The target is the bacterial cell envelope biogenesis protein LolA.

Target sequence: MTIRIFTIFLLLLFTATYGYSQDSQISEKTRTDLNAVLSRLEKNMSGIKTIKTDFIQEKELAVFKQKIVLKGSVYIEKPSRLAWHVYSPVKYVMIMSEDTISQWDEDTGRVQKISLSKNPAFEAVIGQMSIWFSGSYSSLLKDYEISLLREKPASLKFTPKPATLAGNVIKSVTVDFRKDEQYINRIFIEEKGGDTTSLLFVNTRLNIPLEASAWKAGPSKE

Starting binder sequence: MKKKLTPEEKEKKQKKLYTLAVILQVLIFFFMAAGGSEDGKEVLKAYNETSKERYEIAKELFEN

Predicted complex (target, then binder):
Amino acid sequence: MTIRIFTIFLLLLFTATYGYSQDSQISEKTRTDLNAVLSRLEKNMSGIKTIKTDFIQEKELAVFKQKIVLKGSVYIEKPSRLAWHVYSPVKYVMIMSEDTISQWDEDTGRVQKISLSKNPAFEAVIGQMSIWFSGSYSSLLKDYEISLLREKPASLKFTPKPATLAGNVIKSVTVDFRKDEQYINRIFIEEKGGDTTSLLFVNTRLNIPLEASAWKAGPSKE
Amino acid sequence: MKKKLTPEEKEKKQKKLYTLAVILQVLIFFFMAAGGSEDGKEVLKAYNETSKERYEIAKELFEN
């Protein structure tokens, strides 16, 4: 009785130790490789203060088997201003600052403003939007599983962890970086419902003065 | 017989569909930022309401 119990305990202890050691080594190397890439990206992107880029966005509506193509420009002035301009096939402007979100669309023709101090949920979210464009991706590890798809130029796949609110809508986000890794080349988003978005950035200019019209909600000529 | 949209009604609904697609994309970016934050619940509500409106318009345009 006693000898059999002792023998079984030794075998369980040996197998547990062996399995733990192998899993630790693989996990440590994989995490080390990812952390090195994330650190490099943050360093390369940290010196970028302003961004002006055009985009081509393709959205596939899975249920309806339809594709929507949108074109526009994004303006970013770190740390706190982002302007999203769509000029085709409809005109739309969204301007985000520390204090407000302003939007205008050609259908209504009116500027709508949202005070962030009266909408704390949007204020908190907007404070974190810069992470995706600043290169501080390591801060996303608490909410996302991050897979390294390519080391150089980096390609990262972000999968929301189970039970996150992002996981209710987003299946995955893949970010492909430019050769110089100072900005994003492409974002691919899979939604839980099967819809997909491909966002390609073109004609990207970094650290230039941004025109005053970037920050105006209203019609722009295209 | 289902009600047939006039060309003018189709154009207006198609422009609305594109506008909602833009708004949903902005809300997706907010979700990417929110992650696991409790503050993301209001964004989720806005997303679900906007997504429902888009679905109904797309149904009228593409299933008729």

Every structure and binding effect described here is a computational prediction, not a measurement.

## Round 1: Ile28Trp

Ile28, on the binder's first helix, rests against LolA's Ile189 and Glu191. With Ile28Trp, predicted binding is flat relative to the parent sequence, meaning the best design so far. The indole trades Glu191 for target Trp132, Ile170 and Val173, while binder Gln25 loses its hydrogen bond to target Thr197. These changes may cancel, and Ile28 stays.

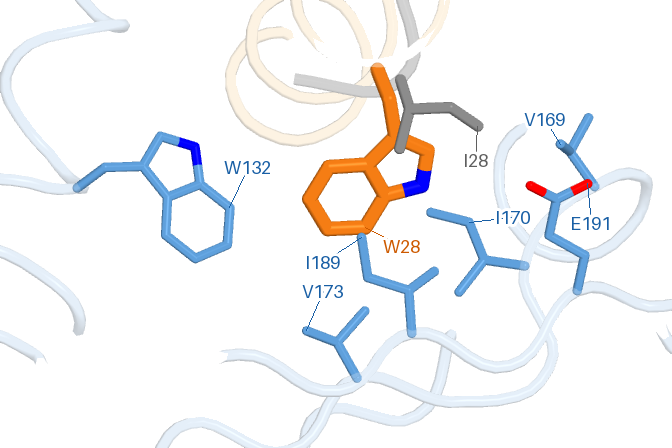
Ile28Trp near LolA's Trp132, Ile170 and Ile189, with the old side chain gray, the new one orange and target residues blue. Throughout, dashed lines are the polar contacts of just the one model drawn; the text counts only contacts that most of the models share.

## Round 2: Ala21Thr

Ala21, on the binder's first helix, only grazes LolA's Ile68. After Ala21Thr, the interface is predicted to be more stable. Threonine meets target Lys59 and Ile68, probably filling space that alanine leaves open beside these strand residues. The substitution joins the parent sequence.

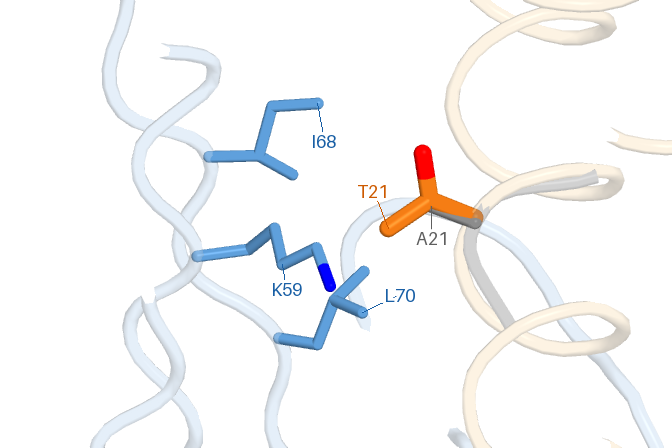
Ala21Thr beside LolA's Lys59, Ile68 and Leu70.

## Round 3: Met32Leu

The binder's first-helix Met32 nestles among LolA's Trp132, Ile170 and Val173, with a backbone hydrogen bond to target Tyr144. The Met32Leu variant is expected to bind about equally well. Leucine preserves these interactions, suggesting that either hydrophobic side chain suits the pocket. Met32 stays.

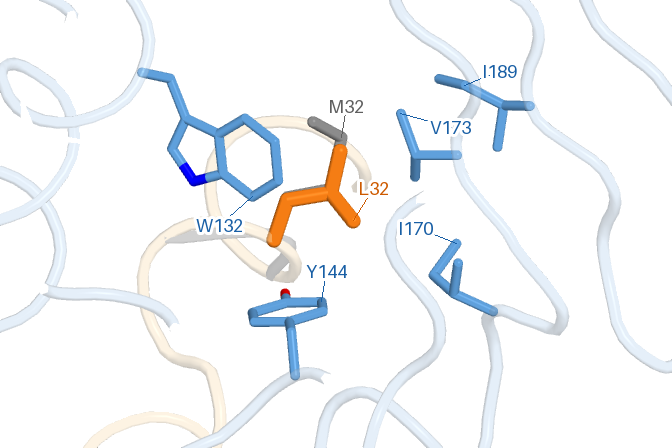
Met32Leu among LolA's Trp132, Tyr144, Ile170 and Val173.

## Round 4: Asp39Trp

Asp39, on the binder's second helix, lies against LolA's Ala121 and Ala124. Should Asp39Trp be made, recognition of the target is predicted to remain much the same. Tryptophan touches target Val125 instead, and nearby hydrophobic contacts are both gained and lost, apparently without net benefit. The substitution is dropped.

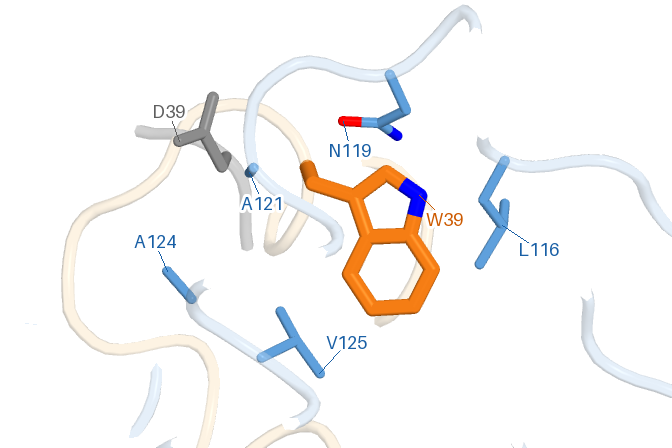
Asp39Trp near LolA's Ala121, Ala124 and Val125.

## Round 5: Tyr18Leu

On the binder's first helix, Tyr18 covers LolA's Ile68, Pro89 and Val90. Tyr18Leu leaves computed binding level with the parent sequence. Leucine reaches the same nonpolar patch, so the ring and hydroxyl seem dispensable. Tyr18 is retained.

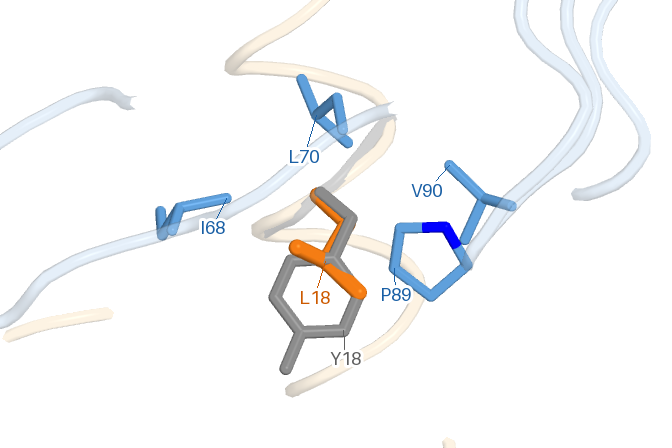
Tyr18Leu against LolA's Ile68, Pro89 and Val90.

## Round 6: Asp39Tyr

Asp39Tyr puts another aromatic residue where the binder's aspartate meets LolA's Ala121 and Ala124. The modelled interface is about as stable as before. Tyrosine keeps only the Ala121 contact, and like tryptophan it seems to gain little from its bulk at this helix surface. Asp39 stays.

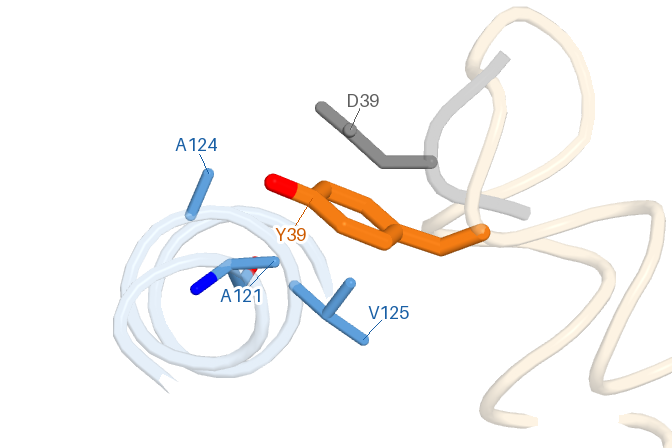
Asp39Tyr beside LolA's Ala121, Ala124 and Val125.

## Round 7: Phe62Leu

Phe62, late in the binder's second helix, contacts LolA's Phe64 and Gln66. The Phe62Leu variant is predicted to bind about as well as the parent sequence. Leucine gives up Gln66 but still meets Phe64, which may be the more useful partner for a hydrophobic side chain. The substitution is set aside.

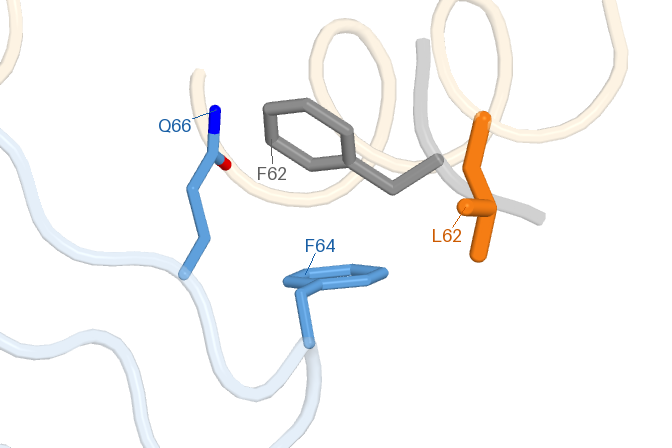
Phe62Leu next to LolA's Phe64 and Gln66.

## Round 8: Ile28His

In the parent sequence, binder Ile28 touches LolA's Ile170, Ile189 and Glu191. If Ile28His is made, recognition is expected to continue essentially unaltered. Histidine keeps those neighbours, although binder Gln25 again loses its hydrogen bond to target Thr197. The site's mixed polarity may explain its tolerance. Ile28 remains.

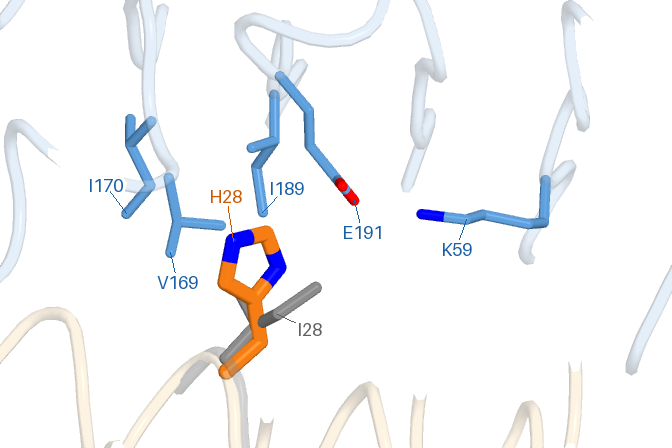
Ile28His among LolA's Ile170, Ile189 and Glu191.

## Round 9: Glu63Lys

Glu63, near the binder's C-terminus, leans on LolA's Phe64. With Glu63Lys, predicted binding matches that of the parent sequence. Lysine touches the same ring, suggesting that the contact depends little on charge. Glu63 is kept.

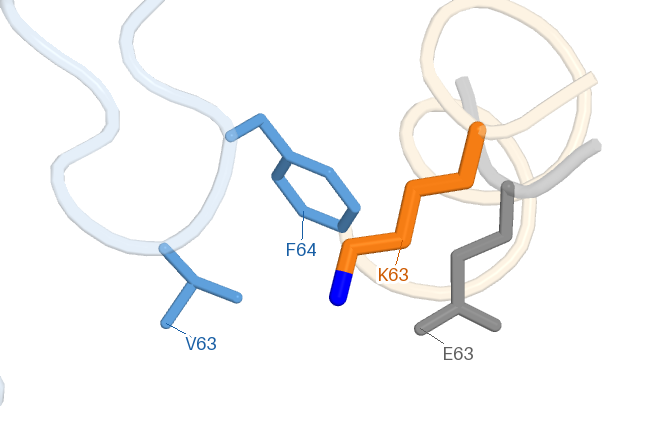
Glu63Lys near LolA's Val63 and Phe64.

## Round 10: Ala58Tyr

The binder's second-helix Ala58 also faces LolA's Phe64. After Ala58Tyr, the computed stability of the interface is about the same. Tyrosine finds no new partner, which may be why its size adds nothing. Elsewhere, binder Gln25 gains a hydrogen bond to target Lys59, while binder Leu17 loses touch with target Ile68. Ala58 stays.

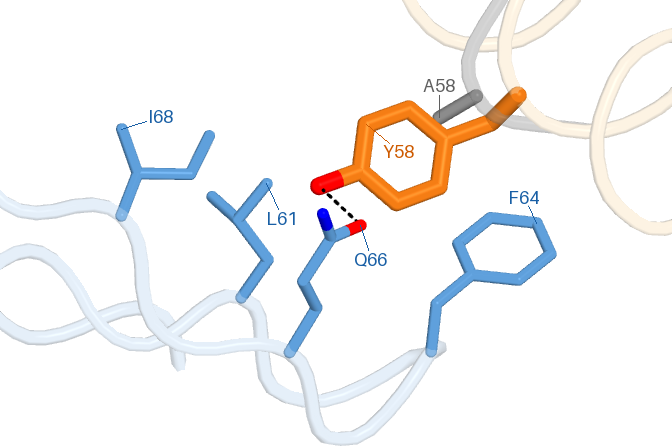
Ala58Tyr beside LolA's Leu61, Phe64 and Gln66.

## Round 11: Val22Ala

Val22, on the binder's first helix, presses against LolA's strand residues Leu70, Val86 and Tyr92. The Val22Ala variant is predicted to bind better. Alanine retains only Tyr92, but binder Tyr18 and Thr21 now reach target Leu70, and binder Phe29 reaches target Phe133. The smaller side chain may let the helix settle more snugly, outweighing the loss of binder Gln25's hydrogen bond to target Thr197. The substitution is carried forward.

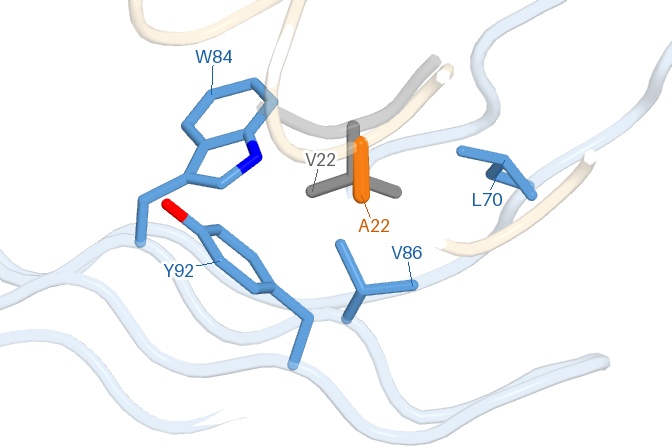
Val22Ala facing LolA's Leu70, Val86 and Tyr92.

## Round 12: Tyr18Leu

Binder Tyr18 now touches LolA's Leu70 as well as Ile68, Pro89 and Val90. Should Tyr18Leu be made in this background, predicted recognition holds steady. Leucine covers the same patch, again suggesting that hydrophobic coverage is what matters. The parent sequence is unchanged.

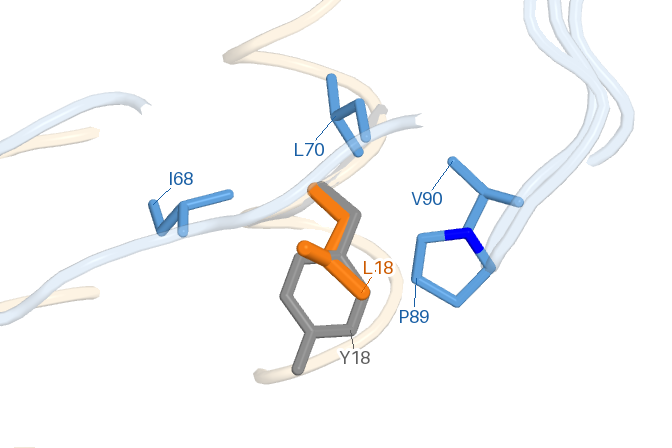
Tyr18Leu against LolA's Ile68, Leu70, Pro89 and Val90.

## Round 13: Phe31Leu

Phe31, late in the binder's first helix, sits against LolA's helical Leu165, Ala166 and Val169. With Phe31Leu, predicted binding rises above that of the parent sequence. Leucine touches only Val169, while binder Asp39 and Lys41 pick up target Ala124 and Leu165, respectively. Removing the ring may ease crowding, though the contacts alone do not establish this. The substitution enters the parent sequence.

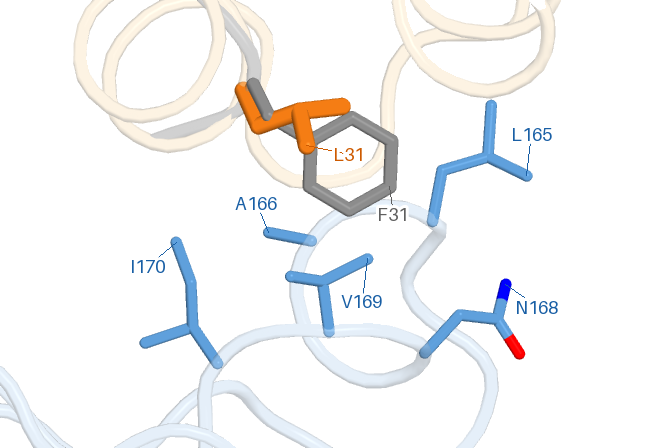
Phe31Leu beside LolA's Leu165, Ala166 and Val169.

## Round 14: Lys41Met

Lys41, on the binder's second helix, lies along LolA's Leu165. After Lys41Met, the interface is expected to be about as stable as before. Methionine keeps that contact, probably doing what lysine's aliphatic stem already does, while binder Asp39 loses target Ala124. Lys41 stays.

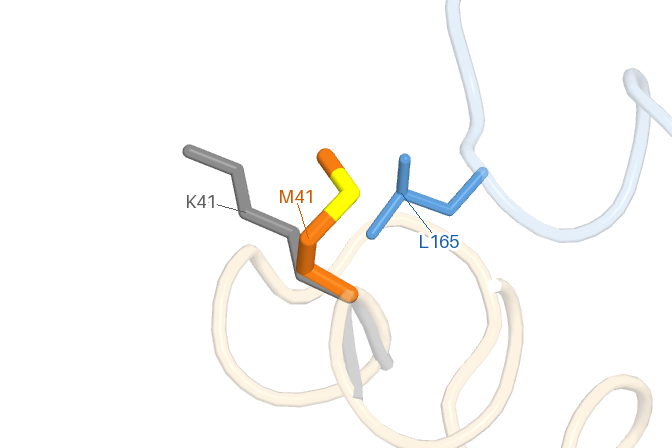
Lys41Met next to LolA's Leu165.

## Round 15: Ile28Val

Binder Ile28 contacts LolA's Ile189 and Glu191 in the parent sequence. The Ile28Val variant has about the same predicted affinity. Valine keeps only Ile189, so, as with tryptophan, touching Glu191 appears unnecessary. The substitution is not adopted.

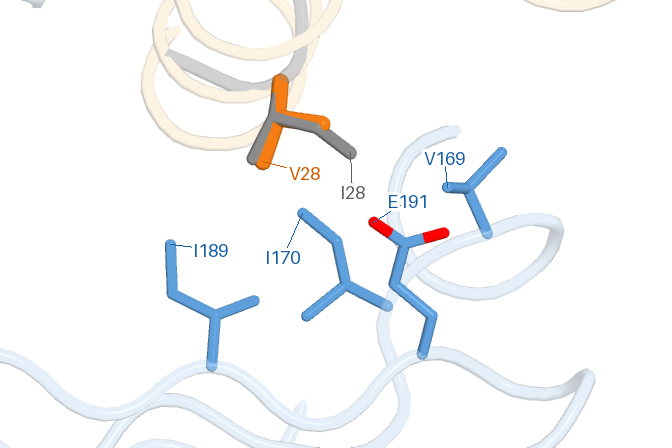
Ile28Val near LolA's Ile189 and Glu191.

## The resulting design

The best design carries Ala21Thr/Val22Ala/Phe31Leu and is predicted to bind far better than the starting binder.

Final sequence: MKKKLTPEEKEKKQKKLYTLTAILQVLIFFLMAAGGSEDGKEVLKAYNETSKERYEIAKELFEN

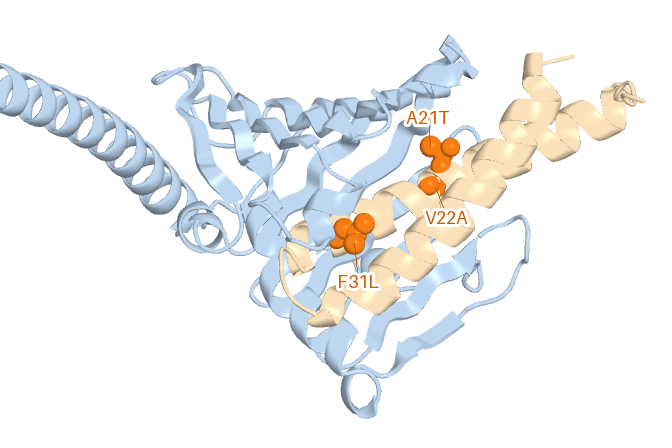
The final complex, with LolA pale blue, the binder pale orange and the Ala21Thr/Val22Ala/Phe31Leu side chains as orange spheres.

## What LolA wants from a binder

The predictions favor a largely hydrophobic first helix with carefully sized side chains. On the binder, threonine is preferred to alanine at position 21, alanine to valine at 22, and leucine to phenylalanine at 31.

In the modelled core, binder Val26, Phe29, Phe30 and Met32 meet a nonpolar surface that includes LolA's Trp84, Met94, Met129 and Trp132. Binder Gln25 and Tyr47 form hydrogen bonds with target Gln57 and Glu191, respectively. Binder Gly35 bonds to the backbone of target Leu165 and Ala166, and binder Arg54 forms a salt bridge with target Asp195. Of these binder positions only 32 is varied, so the importance of the rest is inferred from structure.

Leucine serves about as well as the original residue at binder positions 18, 32 and 62, and position 28 accepts a range of sizes. The predictions give no reason to add aromatic bulk at 28, 39 or 58, or to alter the charge at 41 or 63. What they favor avoiding is the larger residue at 22 and 31, even though it touches more of the target itself.